# Nanobody design against a DUF5666 domain-containing protein

The target was a DUF5666 domain-containing protein from Chromatiaceae.

Target sequence: MHAKPFLVLLLGLMPALAWGAPDLVLELDQTQRLIPSNVRYERLGNSVLISGKMVKPVEGRGRILGHAHVQVLTIDGQILAAIEVPLTNFQPSAKSPQRADFATRIDPLPVGARVIRVRYDASGRTGDAGDPP

Starting nanobody, numbered sequentially like the target: QVQLQESGGGLVQAGGSLRLSCAASGSNVSSYIMGWYRQAPGKEREFVAGISSDGSTSYADSVKGRFTISRDNDTVYLQMNSLKPEDTAVYYCAAGRLMIWRRLPRNAYWGQGTQVTVSS

In silico complex, binder last:
Amino acid sequence: MHAKPFLVLLLGLMPALAWGAPDLVLELDQTQRLIPSNVRYERLGNSVLISGKMVKPVEGRGRILGHAHVQVLTIDGQILAAIEVPLTNFQPSAKSPQRADFATRIDPLPVGARVIRVRYDASGRTGDAGDPP
Amino acid sequence: QVQLQESGGGLVQAGGSLRLSCAASGSNVSSYIMGWYRQAPGKEREFVAGISSDGSTSYADSVKGRFTISRDNDTVYLQMNSLKPEDTAVYYCAAGRLMIWRRLPRNAYWGQGTQVTVSS
Repeated sequence: MHAKPFLVLLLGLMPALAWGAPDLVLELDQTQRLIPSNVRYERLGNSVLISGKMVKPVEGRGRILGHAHVQVLTIDGQILAAIEVPLTNFQPSAKSPQRADFATRIDPLPVGARVIRVRYDASGRTGDAGDPP
Repeated sequence: QVQLQESGGGLVQAGGSLRLSCAASGSNVSSYIMGWYRQAPGKEREFVAGISSDGSTSYADSVKGRFTISRDNDTVYLQMNSLKPEDTAVYYCAAGRLMIWRRLPRNAYWGQGTQVTVSS
């Protein structure tokens, strides 16, 4: 059973641009070993907080390693920002033995931002310490 | 800790090409977002091109169509074609966990730079 490789939310939310405040479209990439789940965002002034979980599917294999890769894009797909977010709070779930949390802040949210894309990135080690200040 | 070493700079005639390399070493380097920045004499350092861990790229308008950024695990390349005198600058490699492409990253590792000089 294939996981869904793609969520198509981008064009369905474009019409909101005609009515004011730019709501951000969440684009969740489900093609990787871990699946973004319960992803949400909150604007705080000129910044955005983004949080969610990475969940190992029932048929998934291996330990949780890596990061959440979060990108901010224009509606045309131009990448404005990217961040590698360490995974934390490794916990089992009712349908999967493992999941992990991620949370990050993008400050400032770049001008022209319309899409937040989230995917699992297997590179690196799980739970990397934050980079030095 | 991450260390970055640029190479490939030099003197070239306008219309020519150069390929810059940035070798990165350190833990978890393959997960870093990387980019090239440049600083011409008397000017502020500016974004040139960036590549994220998933291979997605971004370019400054002034180099789009002429420069190509690419990545091979822990090495990042900048192919510079159709070079112009205004491309003359010190080119710096940067790596970090957060990049906002139109801005200098605050918490990035930087290389020492490689000089590119384009003569007319």

Every structure and outcome described here was computed, and none comes from a binding measurement.

Round 1. The nanobody's glycine 96 was changed to arginine and arginine 103 to valine, both in CDR3. The starting design had no reliable placement on the target, so neither old residue had known contacts. Computed binding went down. The variant could not be placed either, leaving no structural explanation, and the starting design remained the current lead.

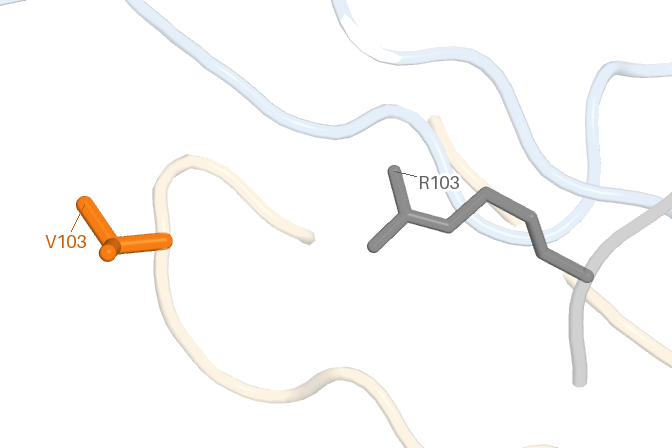
Arginine 103 to valine, with no target residue near enough to draw; close-ups show old side chains in gray, new ones in orange and target residues in blue. The close-ups each come from a single predicted structure, whose polar contacts are dashed; the text follows the consensus of the predictions, so the two can differ.

Round 2. Isoleucine 33 in CDR1 became tyrosine, while CDR3 took glycine 96 to valine, tryptophan 101 to leucine and asparagine 107 to valine. None of the old residues had an assignable partner. The calculation disfavored the set. The binding mode was still uncertain, so contacts offered no reason.

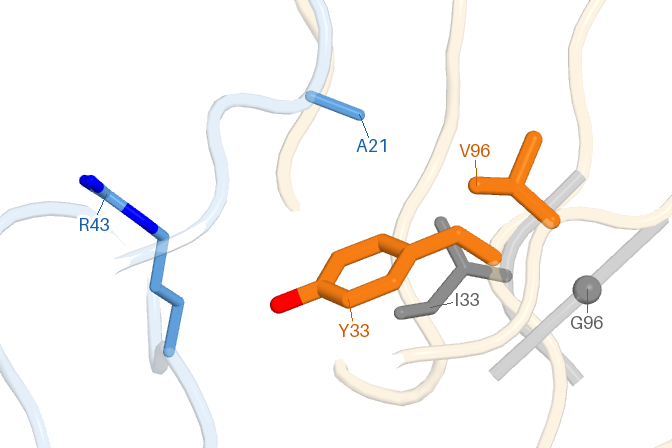
Isoleucine 33 to tyrosine and glycine 96 to valine, with target Ala21 and Arg43.

Round 3. The only swap was tryptophan 101 to phenylalanine, at a CDR3 position with no established contacts. Predicted affinity rose sharply, and the variant became the current lead. A defined complex emerged, with Phe101 lying against target Ile79 and Leu80 and forming a main-chain hydrogen bond with Leu80. The smaller ring probably fitted this hydrophobic patch better than the indole, letting CDR3 settle beside the target strand.

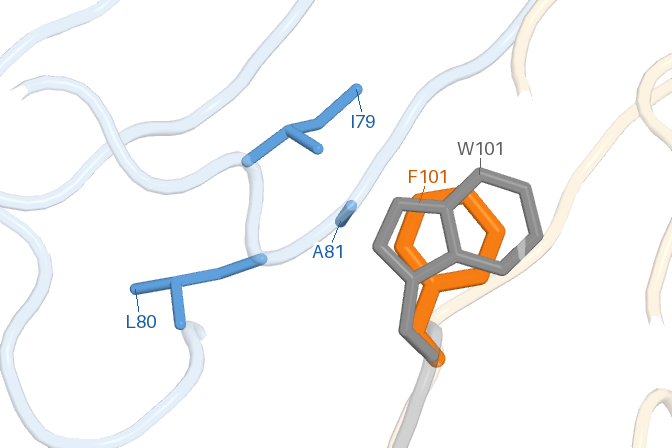
Tryptophan 101 to phenylalanine, with target Ile79, Leu80 and Ala81.

Round 4. Serine 31 to arginine in CDR1 was paired with asparagine 107 to threonine in CDR3. The serine had rested on target Ser123, and the asparagine had grazed target Pro132 and Pro133. Predicted affinity decreased, and the pair was dropped. Arg31 kept the Ser123 contact and formed a salt bridge with target Asp131, Thr107 lay on Pro133, and the nanobody's Arg97 gained a hydrogen bond to the Pro132 backbone. These seemingly useful contacts did not explain the decline.

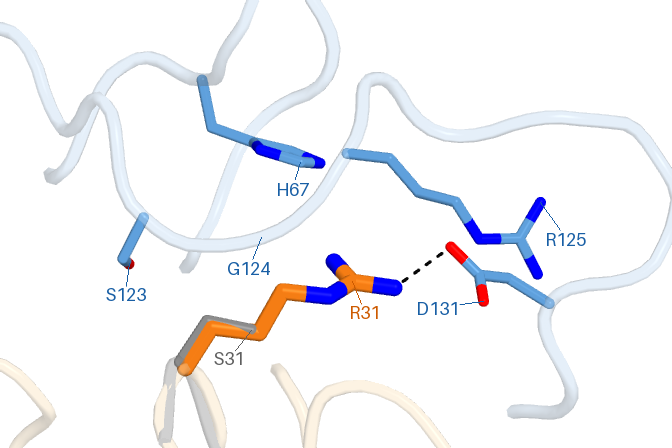
Serine 31 to arginine, with target His67, Ser123 and Asp131.

Round 5. Serine 58 in CDR2 went to phenylalanine, and phenylalanine 101 to methionine. Ser58 had touched target Ile79 and hydrogen-bonded to its backbone, while Phe101 had covered Ile79 and Leu80, bonding to the latter's main chain. Computed binding went down steeply. The nanobody no longer had a dependable position. Loss of the ring at 101 was a plausible cause, although new bulk at 58 could also have crowded the site.

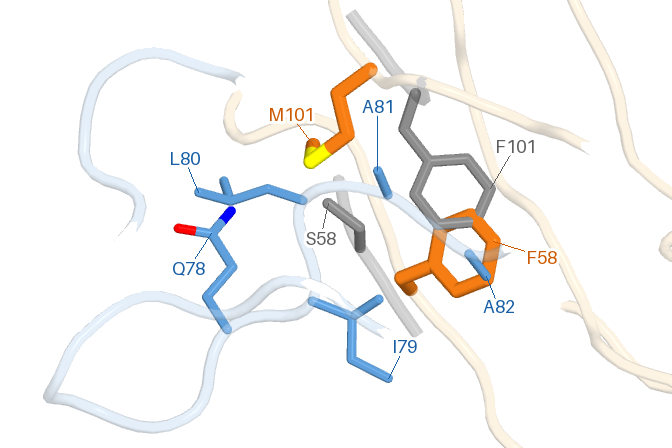
Phenylalanine 101 to methionine and serine 58 to phenylalanine, with target Gln78 through Ala82.

Round 6. This round combined serine 53 to aspartate in CDR2 with tyrosine 109 to phenylalanine in CDR3. Ser53 had hydrogen-bonded to target Glu84, and Tyr109 had leaned on target Pro133. The combination was predicted to be very damaging. No trustworthy complex remained. An aspartate beside Glu84 and target Asp121 may have been repelled, but the effect of removing the tyrosine hydroxyl could not be separated out.

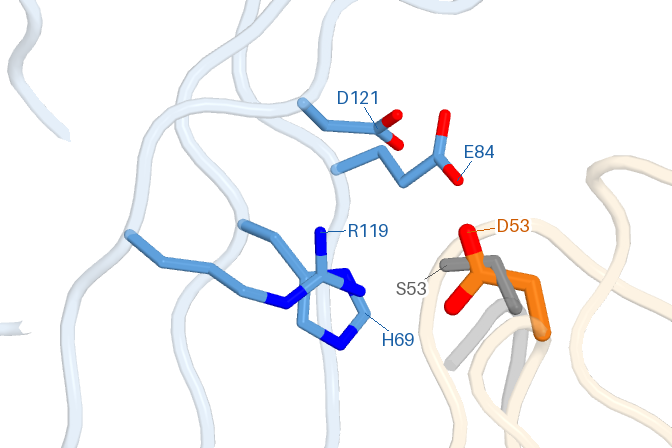
Serine 53 to aspartate, with target His69, Glu84, Arg119 and Asp121.

Round 7. Serine 58 became valine and tyrosine 109 became leucine. Their partners had been target Ile79, including its backbone, and target Pro133, respectively. The swaps were predicted to be tolerated, with essentially no change, and the current lead was retained. Val58 touched Ile79 without the hydrogen bond, Leu109 had no lasting contact, and Phe101 shifted its packing from target Leu80 toward Ala81 and Ala82. Neither old side chain seemed essential at this stage.

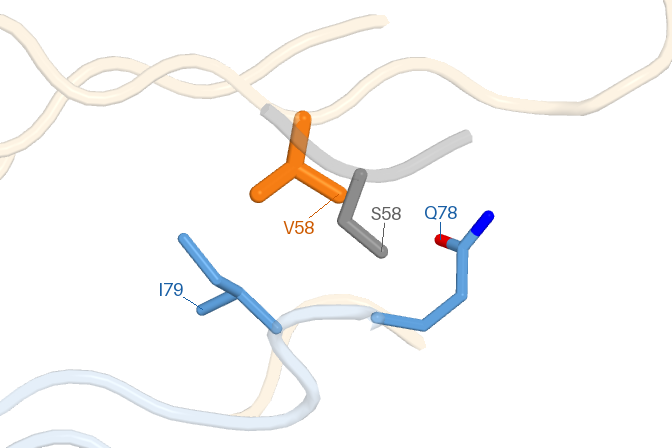
Serine 58 to valine, with target Gln78 and Ile79.

Round 8. Isoleucine 33 was shortened to valine, and threonine 57 in CDR2 to alanine. Ile33 had sat against target Ala82 and Ile83, whereas Thr57 had only brushed target Ile79. Predicted affinity fell a long way. The model lost its defined binding mode. Ile33 had the more substantial contacts, making lost hydrophobic packing there the likelier, though unisolated, cause.

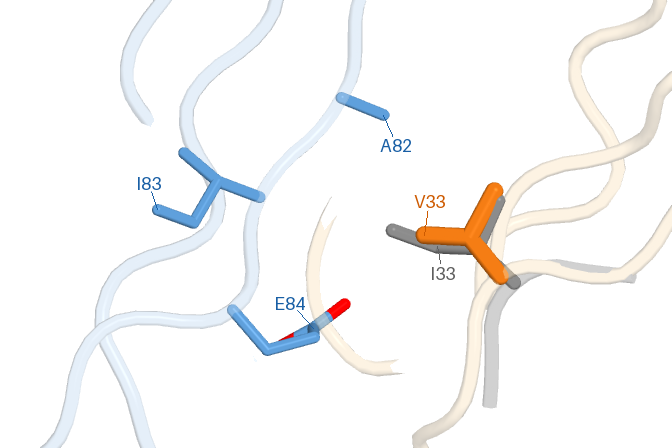
Isoleucine 33 to valine, with target Ala82, Ile83 and Glu84.

Round 9. Serine 31 to histidine came with serine 52 to threonine in CDR2. Ser31 had contacted target Ser123, and Ser52 had hydrogen-bonded to target Gln71. Computed binding went up, making this the current lead. His31 spread across target His67, Glu84, Ser123 and Gly124, and Thr52 met target His69. The nanobody's Asn28 lost a hydrogen bond to target Asp128, and Ser58 stopped packing against Ile79. The imidazole's wider coverage of a polar surface may have outweighed those losses, though either swap could have contributed.

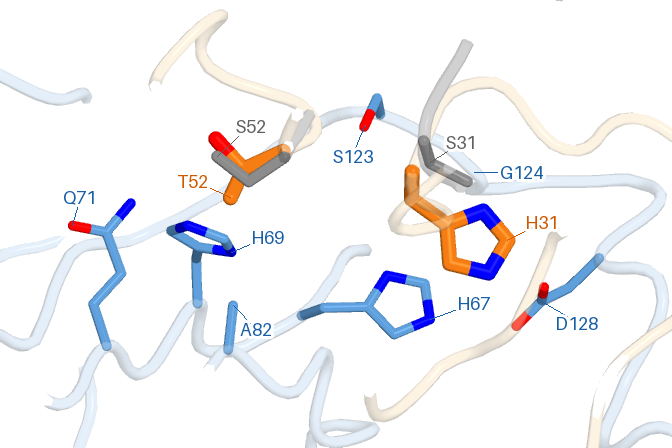
Serine 31 to histidine and serine 52 to threonine, with target His67, His69, Gln71 and Ser123.

Round 10. The swaps were tyrosine 32 to methionine in CDR1, serine 56 to arginine in CDR2, and glycine 96 to alanine and leucine 98 to methionine in CDR3. Tyr32 had hydrogen-bonded to the backbone of target Gly130, Ser56 had touched target Ile79, Gly96 had no stable partner, and Leu98 had lain on target Ile83. The set was predicted to be advantageous and was carried forward as the current lead. Met32 nestled against target Ala129 and Pro132, Ala96 just reached Pro132, and Met98 stayed on Ile83. Arg56 kept Ile79 and added a hydrogen bond to target Gln71, despite the like charge of target Arg117 nearby. Elsewhere, Val2 and His31 gained Ala129 and Asn107 bonded to the Pro133 backbone, while His31 left Ser123 and Gly124 and Thr52 left His69. A closer hold on the target's C-terminal tail may have helped, but no single swap could be credited.

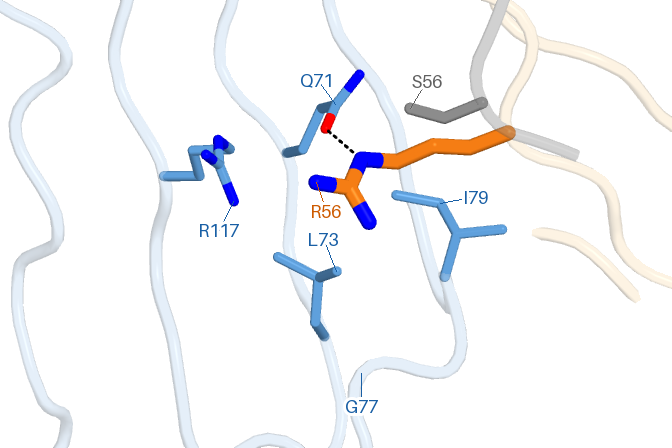
Serine 56 to arginine, with target Gln71, Ile79 and Arg117.

Round 11. Asparagine 28 in CDR1 went to phenylalanine, threonine 52 to asparagine, threonine 57 to aspartate and alanine 108 in CDR3 to glutamate. Asn28 had made main-chain hydrogen bonds with target Gly127 and Ala129. Thr52 had pressed on target Ile79, Thr57 had skimmed it, and Ala108 had lightly touched target Pro132 and Pro133. The calculation strongly disfavored the variant. It could not be placed reliably. Polar and charged groups beside nonpolar target residues may have been costly, as may a disturbed CDR1 backbone.

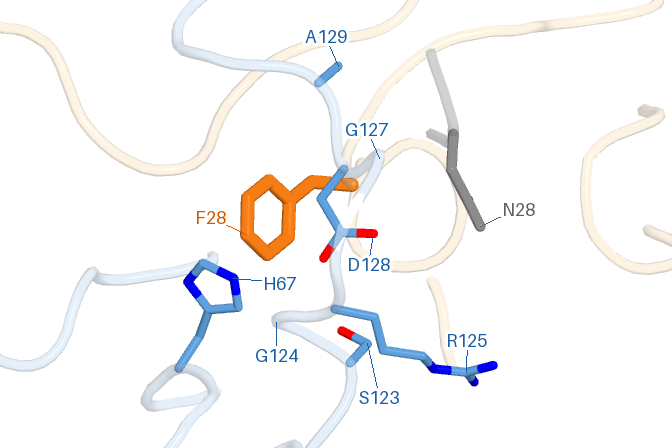
Asparagine 28 to phenylalanine, overlaid on the earlier design's pose, with target Gly127, Asp128 and Ala129.

Round 12. Serine 27 in CDR1 was changed to aspartate and serine 53 to tyrosine. Ser27 had rested on target Ala129, and Ser53 was in marginal contact with target His69 and Asp121. Predicted affinity decreased. Tyr53 lay more fully against both partners, but Asp27 made no steady contact and Val2 left Ala129. Asn28 exchanged its main-chain bonds for contact with target Arg125. The acidic tail may have repelled Asp27, or the larger Tyr53 may have shifted the nanobody.

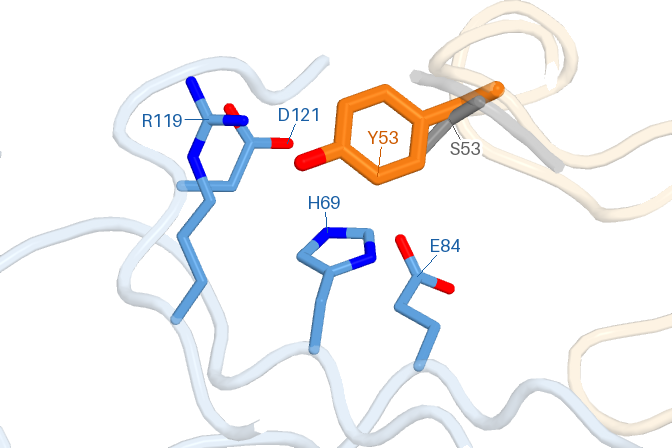
Serine 53 to tyrosine, with target His69, Glu84 and Asp121.

Round 13. Isoleucine 100 in CDR3, which had bridged target Ala81 and Pro110, was swapped for threonine. Computed binding went down markedly. Thr100 reached only Ala81. Although Arg56 gained packing on target Gln71 and Arg117, the tail contacts of Val2 with Ala129, Met32 with Pro132 and Asn107 with the Pro133 backbone disappeared. The shorter, more polar side chain probably underfilled a hydrophobic site that helped position the whole nanobody.

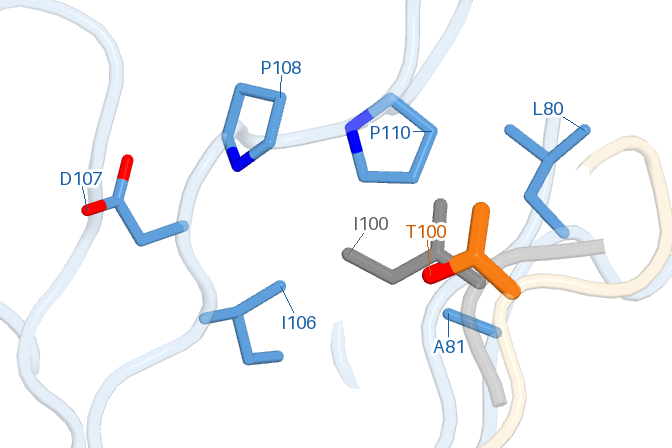
Isoleucine 100 to threonine, with target Ala81, Ile106 and Pro110.

Round 14. Methionine 99 in CDR3 became phenylalanine. Its contact had been a main-chain hydrogen bond with target Ala82. A large fall in predicted affinity followed. That bond survived, but Ile100 lost target Pro110, Val2 lost Ala129 and Met32 lost Pro132. The local contact did not explain the result, although the rigid ring may have reshaped CDR3.

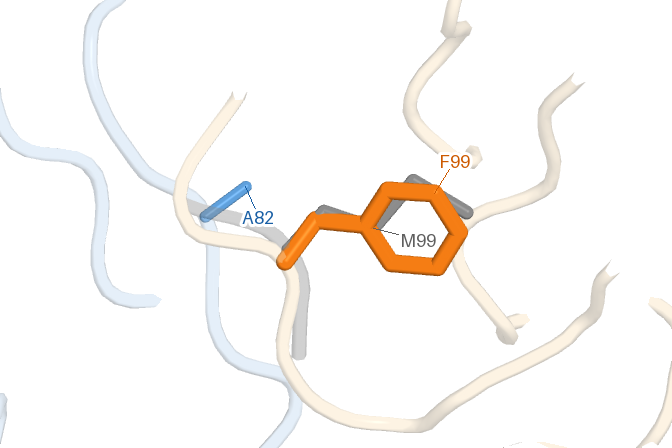
Methionine 99 to phenylalanine, with target Ala82.

Round 15. Alanine 96 was returned to glycine, and phenylalanine 101 was changed to leucine. Ala96 had grazed target Pro132, while Phe101 had spanned target Ile79, Leu80 and Ala81 and bonded to the Leu80 main chain. Predicted affinity decreased substantially. Gly96 had no persistent partner, and Leu101 kept everything except Ala81. Thr57 and Ser58 gained bonds to the Ile79 backbone and His31 moved from target Asp128 to Ser123, but Asn28 lost its main-chain bonds to the tail. Leucine probably covered the patch less well than the ring, though added flexibility at 96 could also have mattered.

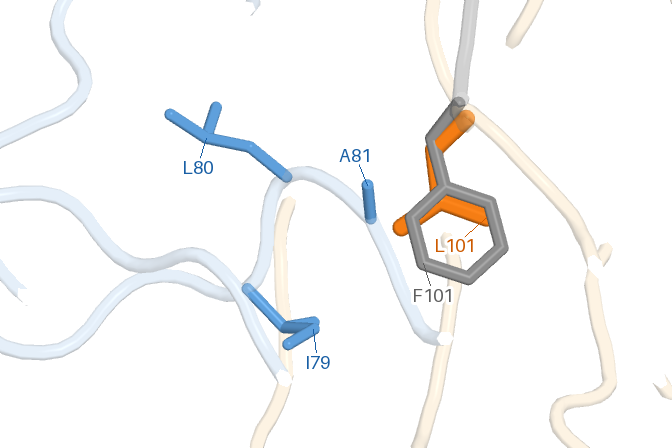
Phenylalanine 101 to leucine, with target Ile79, Leu80 and Ala81.

Round 16. Arginine 97 in CDR3 was replaced with leucine. The arginine had formed a main-chain hydrogen bond with target Glu84 and had lain against target Asp131 in a salt bridge. This swap was predicted to be severely damaging. No well-defined complex was left. Leucine could still offer the backbone bond but not the charge or reach, suggesting that the salt bridge was an important anchor.

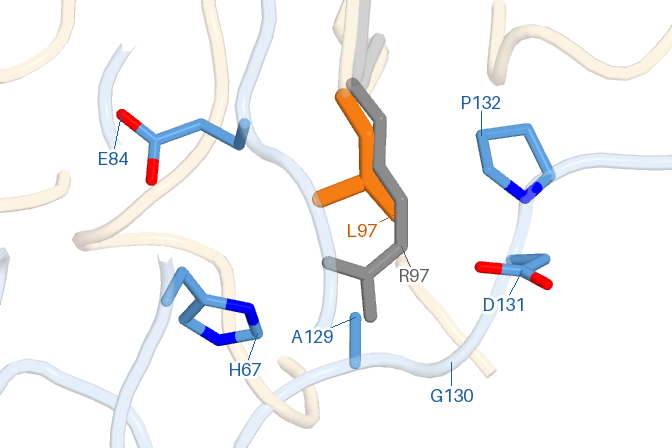
Arginine 97 to leucine, overlaid on the earlier design's pose, with target Glu84, Asp131 and Pro132.

Round 17. Histidine 31 went to threonine, arginine 56 to serine, methionine 98 to lysine and asparagine 107 to glycine. On the target, His31 had touched His67, Asp128 and Ala129, Arg56 had engaged Gln71 and Ile79, Met98 had covered Ile83, and Asn107 had held Pro132 and Pro133. Predicted affinity fell heavily. Thr31 touched only target Ser123, Ser56 kept only Ile79, and Gly107 had no regular contact. Lys98 stayed on Ile83 and bonded to the backbone of target Arg105, and Ser58 bonded to that of Ile79. With Val2, Ser27 and Asn28 also losing tail contacts, the accumulated losses probably outweighed these additions.

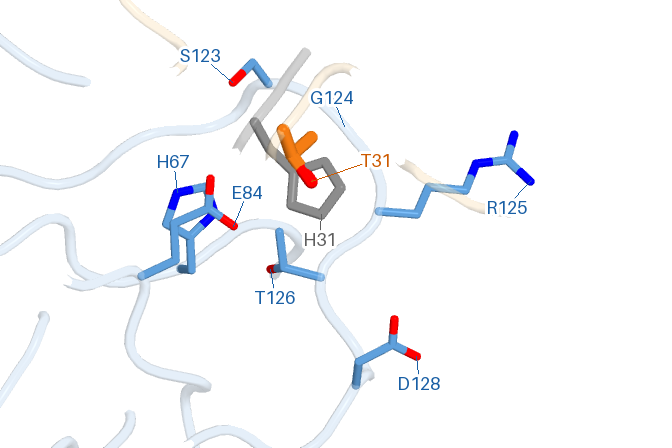
Histidine 31 to threonine, with target His67, Ser123 and Asp128.

Round 18. CDR1 took serine 27 to valine, valine 29 to isoleucine and isoleucine 33 to valine, and CDR3 took isoleucine 100 to tryptophan. Ser27 and, faintly, Val29 had touched target Ala129. Ile33 had met target Ala82 and Ile83, and Ile100 had met target Ala81 and Pro110. The calculation disfavored the set by a wide margin. Trp100 added target Ile83, Ile106, Asp107 and a hydrogen bond to the Pro108 backbone, and Val27 kept Ala129. However, Ile29 made no steady contact, Val33 lost Ile83, and Val2 and Asn28 let go of Ala129. Weaker CDR1 anchoring may have been responsible, so the tryptophan's own effect remained unknown.

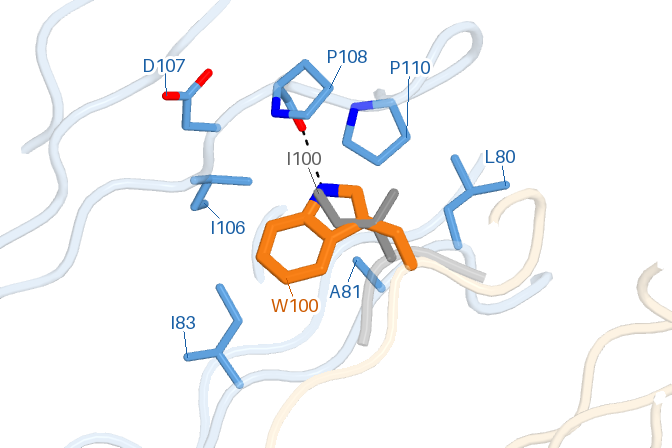
Isoleucine 100 to tryptophan, with target Ala81, Ile83, Ile106 and Pro110.

The best design overall came from round 10 and carried the swaps of rounds 3, 9 and 10. Its predicted affinity was far above that of the start, and its interface was modelled with confidence.

Final nanobody: QVQLQESGGGLVQAGGSLRLSCAASGSNVSHMIMGWYRQAPGKEREFVAGITSDGRTSYADSVKGRFTISRDNDTVYLQMNSLKPEDTAVYYCAAARMMIFRRLPRNAYWGQGTQVTVSS

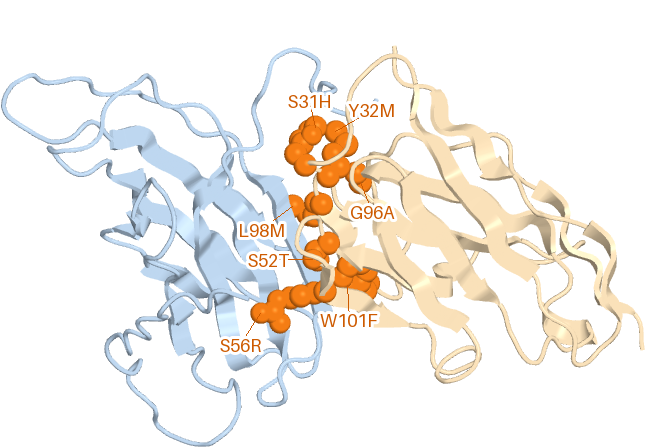
The final complex, with the target in pale blue, the nanobody in pale orange and side chains that differ from the start as orange spheres.

The predictions favored a CDR3 running alongside the target strand, with the main chains of Arg97, Met99 and Phe101 bonded to target Glu84, Ala82 and Leu80. Single swaps gave the clearest preferences: arginine at 97 to meet target Asp131, methionine over phenylalanine at 99, isoleucine over threonine at 100, and phenylalanine over tryptophan at 101. Evidence from combined swaps also pointed to hydrophobic Ile33 and Met98 against target Ile83, histidine at 31 beside target His67, and Thr52 and Arg56 around target Ile79 and Gln71.

The calculation also favored holding the target's tail, from Gly127 to Pro133, through the backbone of Asn28 and contacts from Val2, Ser27, Met32, Asn107 and Tyr109. Variants that loosened this hold fared worse even when they gained contacts elsewhere. Removing the charge at 97 and placing a small polar residue at 100 were both strongly disfavored. With less certainty, the predictions also argued against aspartate at 27 or 53, valine at 33 and aliphatic replacements for the ring at 101.